# Refining a Nanobody Against a Ribosome-Associated Protein, Round by Round

The target is an HPF/RaiA family ribosome-associated protein from Limnohabitans sp.

Target sequence: MSNHKPISLQVIFRDLDVSQALEAKVREKIDKLGQFYPNIESCRVVIEQLHKHQQRGKHFRVLIDLKVPGHELIAEREPDQNPAYTDVYVALRDAFRAMRRQLEDLVHRQQGHTKHHILV

Starting nanobody, numbered sequentially from its first residue: QVQLVESGGGLVQSGDSLRLSCTASGRTFGISIMGWYRQAPGKRRELVADISIYGMTDYADSVKGRFTISRDNTKDTVYLQMNSLKPEDTAVYYCNAFDDRKGRDYWGKGTQVTVSS

Every structure and every outcome described here was computed, and no binding was measured.

## Round 1: Ser52Asp

The edit replaced the binder's Ser52, in CDR2, with aspartate. The variant was a poorer predicted binder than the starting design, so Ser52 stayed. In the starting model, this serine hydrogen-bonded to the target's Glu104, a helix residue. For Asp52 the model gave no trustworthy placement. A likely reason is charge: serine is neutral, whereas aspartate sets a second negative group beside a glutamate.

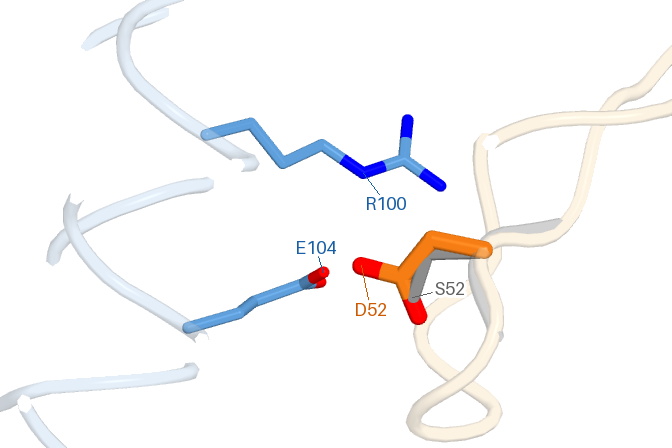
Ser52Asp laid onto the earlier design's pose, with the old side chain in gray, the new one in orange and target residues Arg100 and Glu104 in blue. Throughout, dashed lines are the polar contacts of just the one model drawn; the text follows the consensus of the predictions, so the two can differ.

## Round 2: Asn96Tyr and Asp105Asn

Two CDR3 edits came together: Asn96 became tyrosine and Asp105 became asparagine. The pair was disfavored by the calculation, and the starting design remained the running best. Asn96 had hydrogen-bonded to the target's Arg97, while Asp105 had formed salt bridges with Arg93 and Arg97, despite lying close to the like-charged Asp94. Neither new residue was placed reliably. Asparagine carries no charge, so the loss of those salt bridges may have contributed, but the round cannot divide the blame between the two edits.

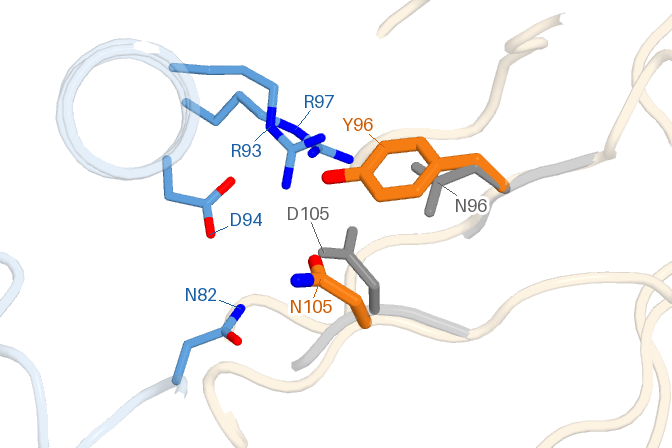
Asn96Tyr and Asp105Asn laid onto the earlier design's pose, near target residues Asn82, Arg93, Asp94 and Arg97.

## Round 3: Ile33Trp, Asn96Glu and Phe98Asp

This round changed Ile33 in CDR1 to tryptophan, and Asn96 and Phe98 in CDR3 to glutamate and aspartate. Predicted affinity decreased, and none of the three was kept. Beforehand, Ile33 packed against the target's Arg97, Asn96 hydrogen-bonded to that same arginine, and Phe98 lay against Asp94 and Arg97. The variant had no dependable pose to compare. One possible problem was Asp98, which would have brought a negative charge towards the target's Asp94. The effect of tryptophan at position 33 remained unknown.

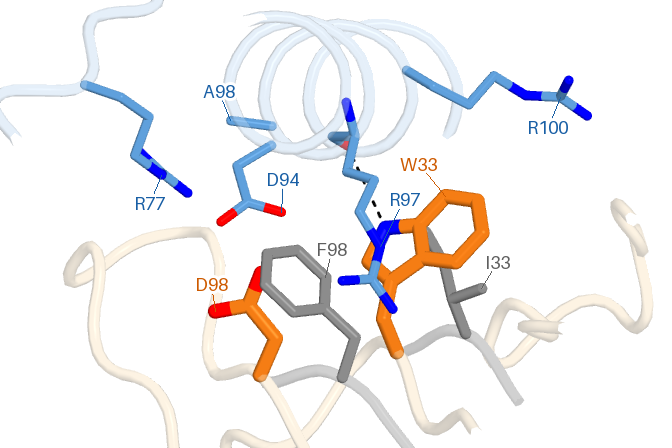
Ile33Trp and Phe98Asp, near target residues Arg77, Asp94, Arg97, Ala98 and Arg100.

## Round 4: Ile33Phe

Here Ile33 alone was edited, to phenylalanine. The result was a predicted gain, and Ile33Phe entered the running best. Isoleucine had touched only the target's Arg97; Phe33 packed against Arg97, Arg100 and Arg101, all on one helix. The larger, aromatic side chain probably covered more of this arginine-rich surface. The whole pose also shifted: the binder's Tyr54 now packed on Asp105 of the target, and the binder's Asp100 gained a salt bridge with Arg77 and contact with Ala98, while Ser32 lost its contact with Arg101.

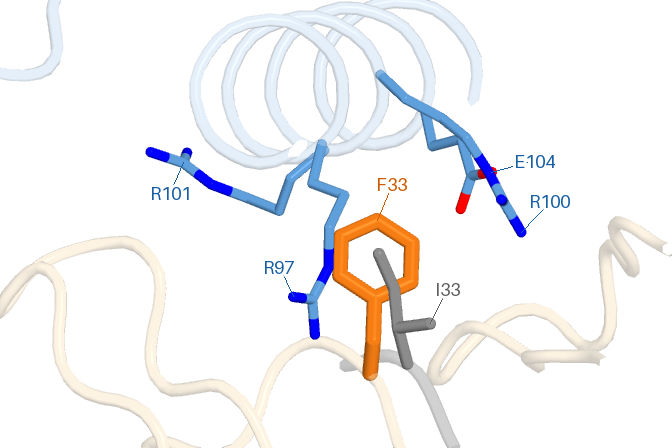
Ile33Phe, near target residues Arg97, Arg100, Arg101 and Glu104.

## Round 5: Phe33Tyr

The new phenylalanine was next changed to tyrosine. The calculation strongly disfavored it, and Phe33 stayed. Phe33 had been packing against three target arginines, whereas Tyr33 could not be placed with confidence. Tyrosine keeps the aromatic ring and adds a polar hydroxyl, so that extra group may be poorly tolerated here. The contacts themselves do not show why the predicted loss was so large.

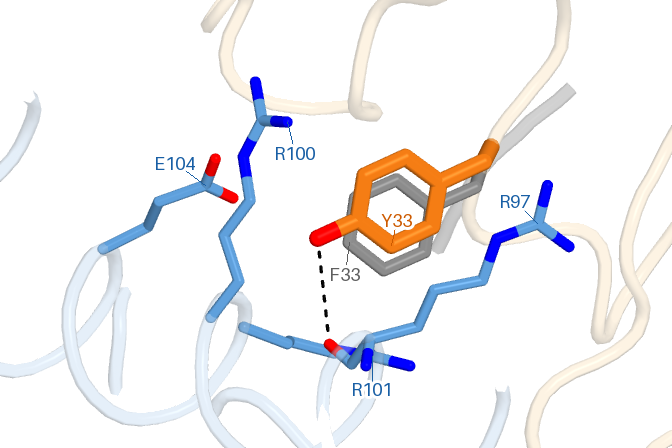
Phe33Tyr, near target residues Arg97, Arg100, Arg101 and Glu104.

## Round 6: Met56His

In CDR2, Met56 was replaced by histidine. This was a better predicted binder, and His56 joined the running best. Little changed at the site itself. Both residues packed on the target's Phe36 and Glu104, and both hydrogen-bonded to Arg100 through their own backbone. Elsewhere, the binder's Asp100 lost its salt bridge with Arg77, and Lys64 came near the like-charged Lys32. Neither change accounts for a gain, so the contacts leave this one unexplained.

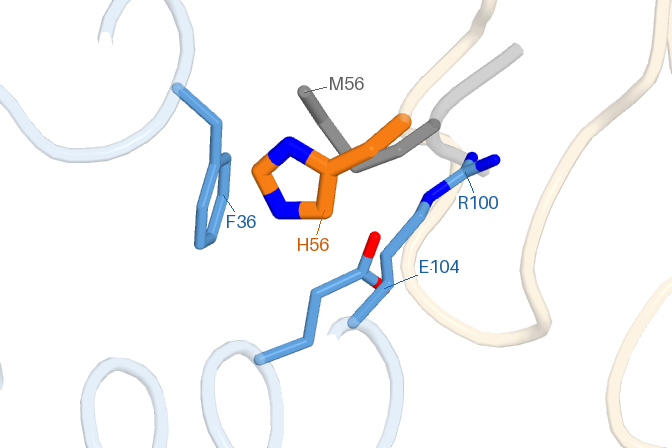
Met56His, near target residues Phe36, Arg100 and Glu104.

## Round 7: Ser32Phe and Gly103Gln

Ser32 in CDR1 became phenylalanine, and Gly103 in CDR3 became glutamine. Together they brought a predicted loss, and the running best kept Ser32 and Gly103. Gln103 did make new contacts: it packed on the target's Arg77 and Gln81, and hydrogen-bonded to Tyr85 and, through its backbone, to Asn82. Phe32, however, found no lasting partner, where Ser32 had packed on Arg101. Phe33 also lost Arg97, as did Asn96. The new contacts at position 103 probably did not make up for those lost around CDR1 and Asn96.

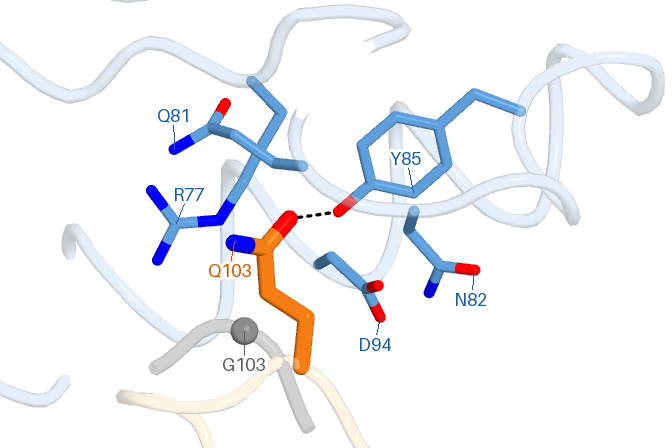
Gly103Gln, near target residues Arg77, Gln81, Asn82, Tyr85 and Asp94.

## Round 8: Asp100Gln

The binder's Asp100, in CDR3, was changed to glutamine. This was a much poorer predicted binder, and Asp100 was retained. The aspartate had formed a salt bridge with the target's Arg101, packed on that residue and on Ala98, and hydrogen-bonded to Arg77 through its backbone. Glutamine is polar but uncharged, so it could not replace the salt bridge, which is a plausible reason for the drop. The variant's own pose was too uncertain to show more.

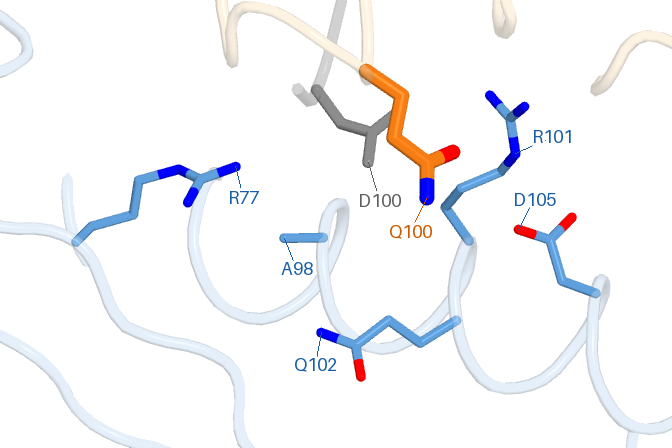
Asp100Gln laid onto the earlier design's pose, near target residues Arg77, Ala98, Arg101, Gln102 and Asp105.

## Round 9: Ser52Glu, Tyr54His and Asp58Tyr

Three CDR2 residues changed at once: Ser52 to glutamate, Tyr54 to histidine and Asp58 to tyrosine. Predicted affinity decreased sharply, and all three edits were dropped. Ser52 had hydrogen-bonded to the target's Glu104. Tyr54 had packed on Glu104, Asp105 and His108 and hydrogen-bonded to Asp105, and Asp58 had paired with Lys32. No new side chain was placed reliably. Glutamate would again have brought negative charge towards Glu104, and tyrosine could not form the salt bridge to Lys32, but the contribution of each edit could not be separated.

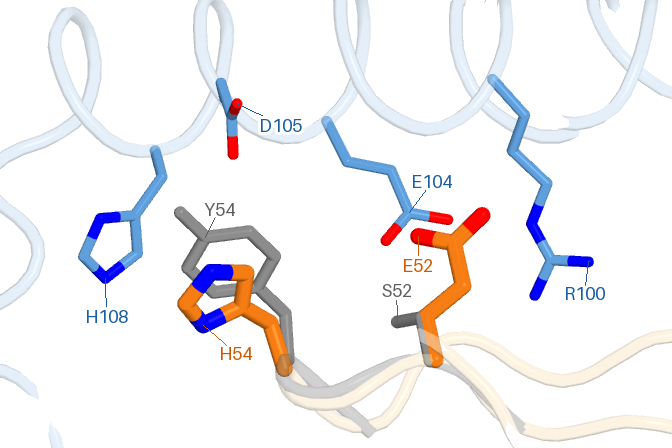
Ser52Glu and Tyr54His laid onto the earlier design's pose, near target residues Arg100, Glu104, Asp105 and His108.

## Round 10: Phe33Tyr

The edit from Round 5 was repeated, now with His56 in the background. It was again a large predicted loss, and Phe33 stayed. The phenylalanine still packed on Arg97, Arg100 and Arg101 of the target, and the tyrosine still had no settled pose. The added hydroxyl remained the likeliest culprit, since the Met56His change had not made it any more acceptable.

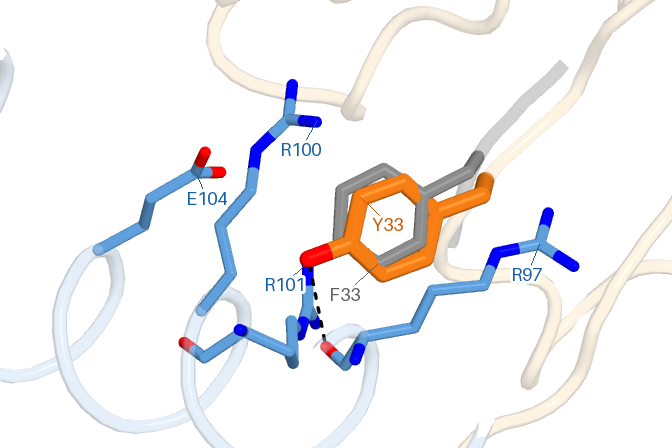
Phe33Tyr in the design carrying His56, near target residues Arg97, Arg100, Arg101 and Glu104.

## Round 11: Ser32Phe and Tyr59Ala

Ser32 became phenylalanine once more, this time alongside Tyr59 in CDR2 changing to alanine. The calculation disfavored the pair by a wide margin, and neither was carried forward. Ser32 had packed on the target's Arg101. Tyr59 had reached Lys32 through a backbone hydrogen bond, which does not depend directly on the side chain. With no reliable pose for the variant, the contacts could not show which edit did the harm.

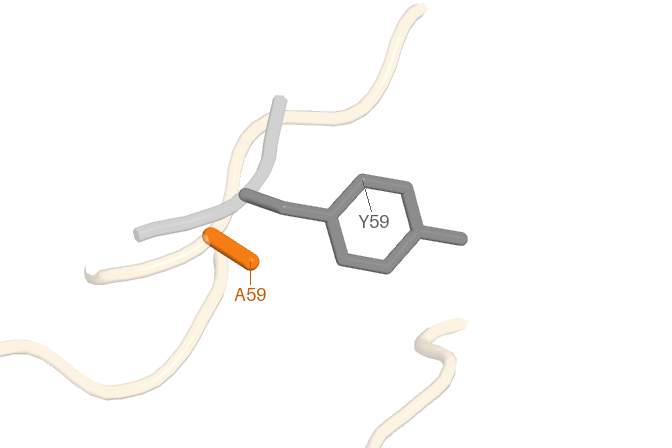
Tyr59Ala, with no target residue close enough to be drawn.

## Round 12: Ser32Phe

Now Ser32Phe was made on its own. It was a far poorer predicted binder, and Ser32 remained in the running best. This showed that the edit was enough by itself to cause a large predicted loss in this background, so the Round 11 result says little about Tyr59Ala. Ser32 had packed on Arg101 of the target, and Phe32 was not placed confidently. A bulky hydrophobic side chain may not have been accommodated by the surrounding loop as it then stood.

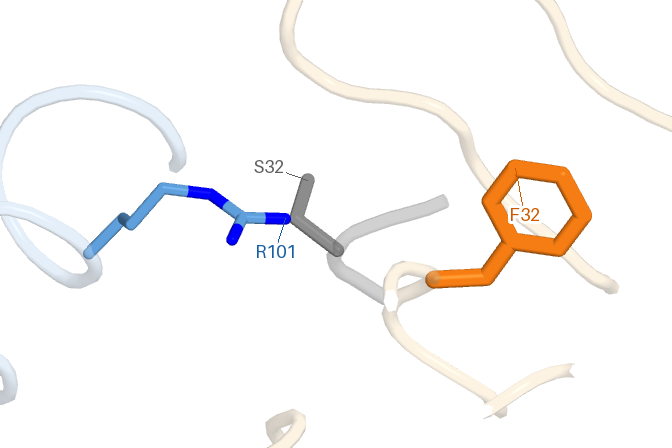
Ser32Phe, near target residue Arg101.

## Round 13: Asp58Tyr

Asp58Tyr, one of the three edits in Round 9, was tried alone. Predicted affinity again fell steeply, and Asp58 was kept. The aspartate had packed on the target's Lys32 and formed a salt bridge with it. Tyrosine has no negative charge to offer that lysine, which probably explains at least part of the loss, although its pose was unresolved.

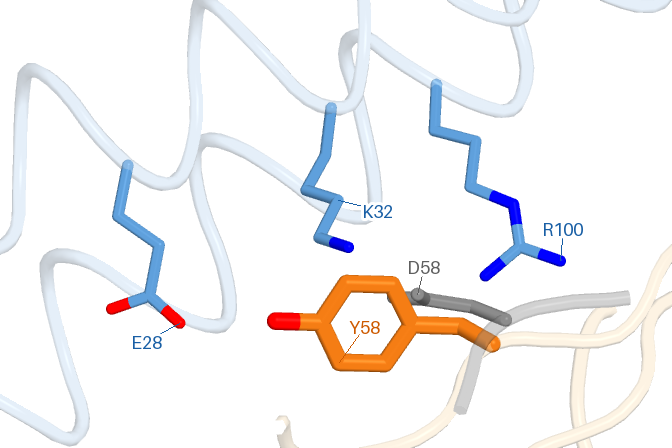
Asp58Tyr, near target residues Glu28, Lys32 and Arg100.

## Round 14: Phe29Ser, Ser32Phe and Gly103Gln

This round combined the two edits of Round 7 with a third, Phe29Ser, also in CDR1. The trio was favored by the calculation and became the new running best. Phe32 now packed on the target's Arg101 and Glu104, and Gln103 hydrogen-bonded to Arg77. Some contacts were lost: Asn96 to Arg97, Phe98 to Asp94, and the backbone bond from the binder's Asp100 to Arg77. Position 29 had no steady target contact before or after. Because Round 7 differed only in lacking Phe29Ser, that edit seemed to make the combination workable, perhaps by relieving hydrophobic crowding within CDR1.

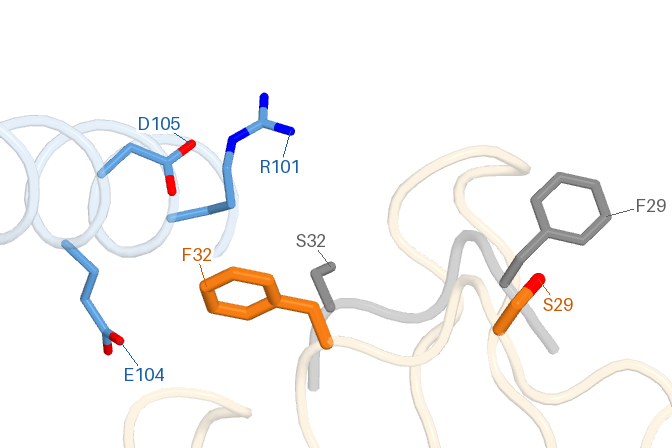
Phe29Ser and Ser32Phe, near target residues Arg101, Glu104 and Asp105.

## Round 15: Asp50Leu and Tyr54Phe

Two CDR2 edits followed: Asp50 to leucine and Tyr54 to phenylalanine. They gave a large predicted loss, and the running best was unchanged. Asp50 had formed a salt bridge with the target's Arg100, and Tyr54 had packed on Glu104 and His108 while hydrogen-bonding to Asp105. Leucine cannot form a salt bridge and phenylalanine lacks tyrosine's hydroxyl, so both edits probably cost polar contacts. Their separate shares are unknown.

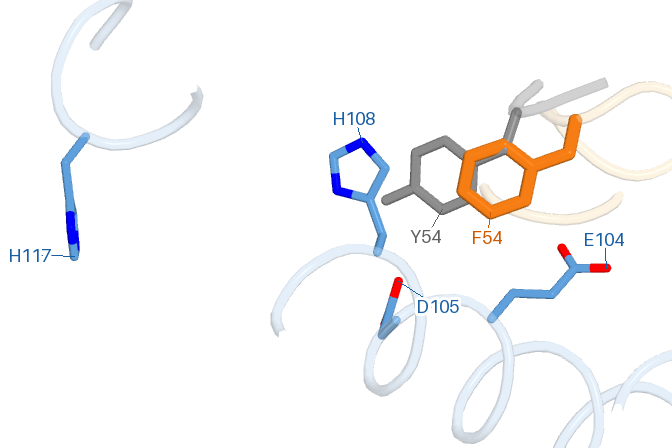
Tyr54Phe, near target residues Glu104, Asp105, His108 and His117.

## Round 16: Tyr59Phe and Phe98Gly

Tyr59 in CDR2 became phenylalanine, and Phe98 in CDR3 became glycine. The pair was a better predicted binder, and both edits were carried forward. Phe59 kept the backbone hydrogen bond to the target's Lys32. Gly98 gave up most of the contact that Phe98 had made with Arg97, yet Asn96 now hydrogen-bonded to both Arg93 and Arg97, and Tyr37 in the framework to Arg93. Gln103 lost its bond to Arg77. The smaller residue at 98 may have given the neighboring Asn96 more room, but the two edits were never tested apart.

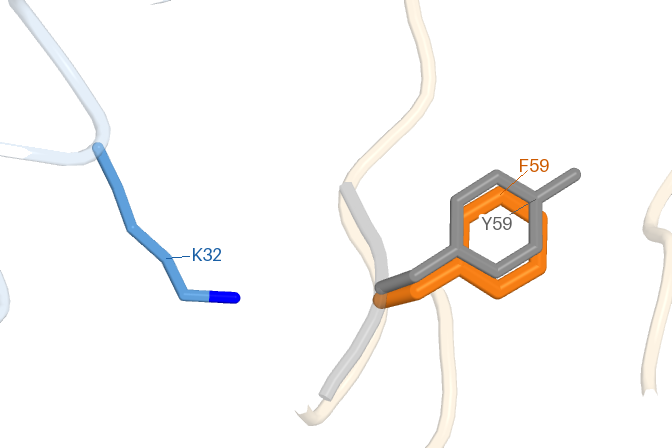
Tyr59Phe, near target residue Lys32.

## Round 17: Phe32Ser

Phe32 was returned to the original serine. This made a much poorer predicted binder, and Phe32 stayed. Serine still packed on the target's Arg101 but no longer on Glu104, and Asn96 lost its hydrogen bond to Arg93. Serine's small side chain probably covered less of the helix. With Ser29 and Gln103 in place, the preference at position 32 was the reverse of that in Round 12.

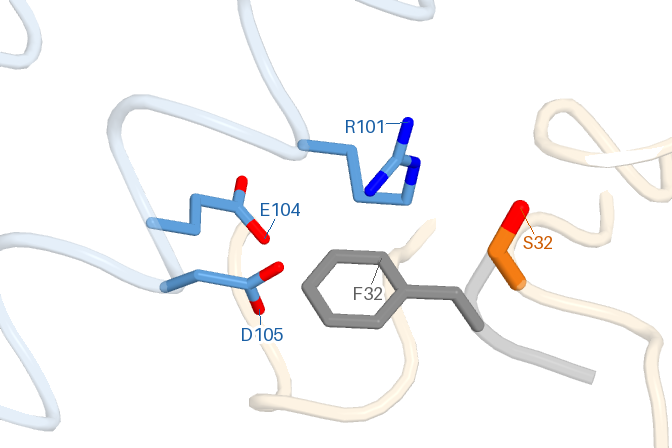
Phe32Ser, near target residues Arg101, Glu104 and Asp105.

## Round 18: His56Lys and Arg101Asp

His56 in CDR2 became lysine, and the binder's own Arg101, in CDR3, became aspartate. The calculation found essentially no difference, so the running best was left as it was. Lys56 kept every contact of His56: Phe36, Glu104 and the backbone hydrogen bond to Arg100. The binder's Arg101 had sat against the target's Arg101, a pairing of like charges. Asp101 still packed there and removed that clash, yet no overall benefit appeared. Opposing effects of the two edits could be hidden in this result.

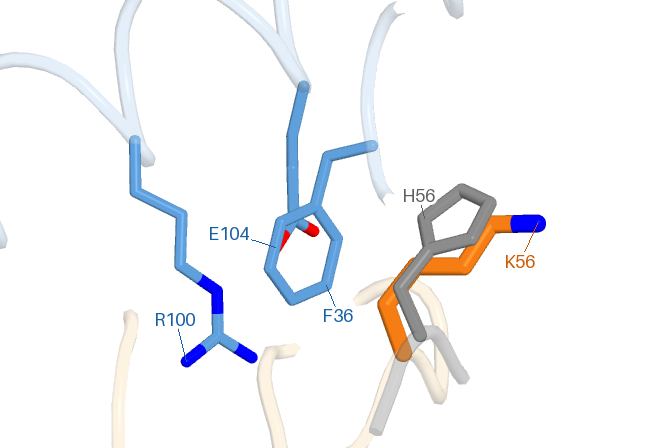
His56Lys, near target residues Phe36, Arg100 and Glu104.

## Round 19: Phe33Met

Phe33 was changed to methionine. It was a poorer predicted binder, and Phe33 was retained. Met33 packed only on the target's Arg100, having lost Arg97 and Arg101. Asn96 also lost Arg93, while Phe32 gained contact with Arg100, Tyr37 bonded to Arg97, and Asp58 packed on Lys32. Methionine is hydrophobic but not aromatic, which may explain its narrower hold on the arginines.

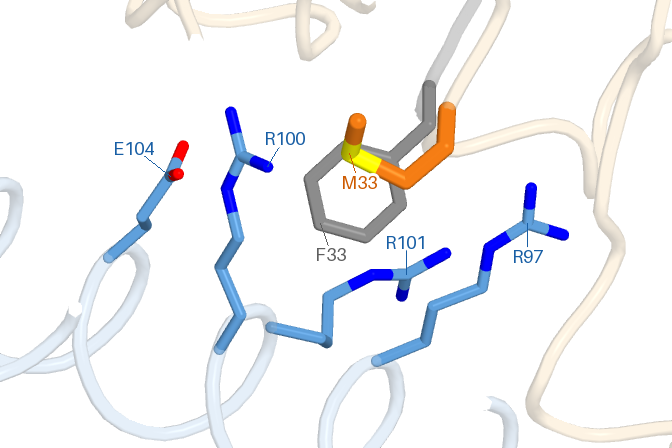
Phe33Met, near target residues Arg97, Arg100, Arg101 and Glu104.

## The design that came out ahead

The overall best was the Round 16 design, carrying Phe29Ser, Ser32Phe, Ile33Phe, Met56His, Tyr59Phe, Phe98Gly and Gly103Gln. It was a far better predicted binder than the starting nanobody.

Final nanobody sequence: QVQLVESGGGLVQSGDSLRLSCTASGRTSGIFFMGWYRQAPGKRRELVADISIYGHTDFADSVKGRFTISRDNTKDTVYLQMNSLKPEDTAVYYCNAGDDRKQRDYWGKGTQVTVSS

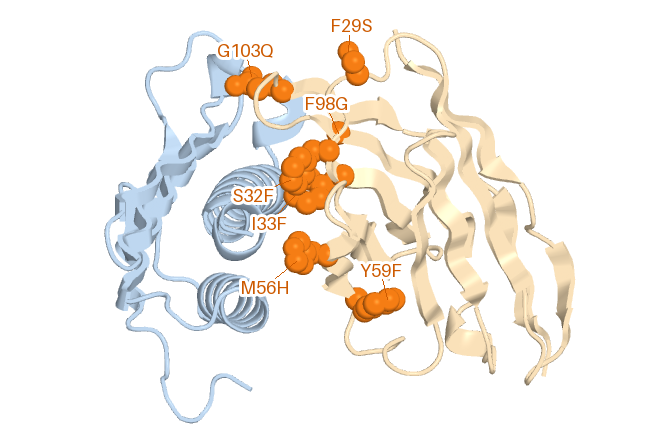
The whole final complex, with the target in pale blue, the binder in pale orange and the side chains that differ from the start shown as orange spheres.

## What this target wants from a binder

The predictions favor a binder that meets the target's arginine-rich helix with both aromatic surface and negative charge. Position 33 should be phenylalanine: isoleucine and methionine were poorer, tyrosine was much poorer, and tryptophan was never tested alone. Phenylalanine also suits position 32, but only with the right surroundings. It failed alone and with Gln103, and succeeded once Ser29 was added.

Acidic residues belong opposite the basic ones. Asp58 facing Lys32 and Asp100 facing Arg101 each have support from a single edit. Asp50 facing Arg100, and Asp105 facing Arg93 and Arg97, probably matter too, though they were replaced only alongside other residues. Near Glu104, the predictions favor the small, neutral Ser52 over added negative charge. Tyr54 is best kept, with the caution that it never changed alone.

Histidine was preferred to methionine at position 56, for reasons the contacts do not reveal, and lysine may be tolerated there. Phe59 and Gly98 were favored as a pair, with Asn96 left free to bond to the arginines. What to avoid, on these predictions, is neutralizing the aspartates, adding acid beside Glu104, or putting a hydroxyl on the ring at position 33.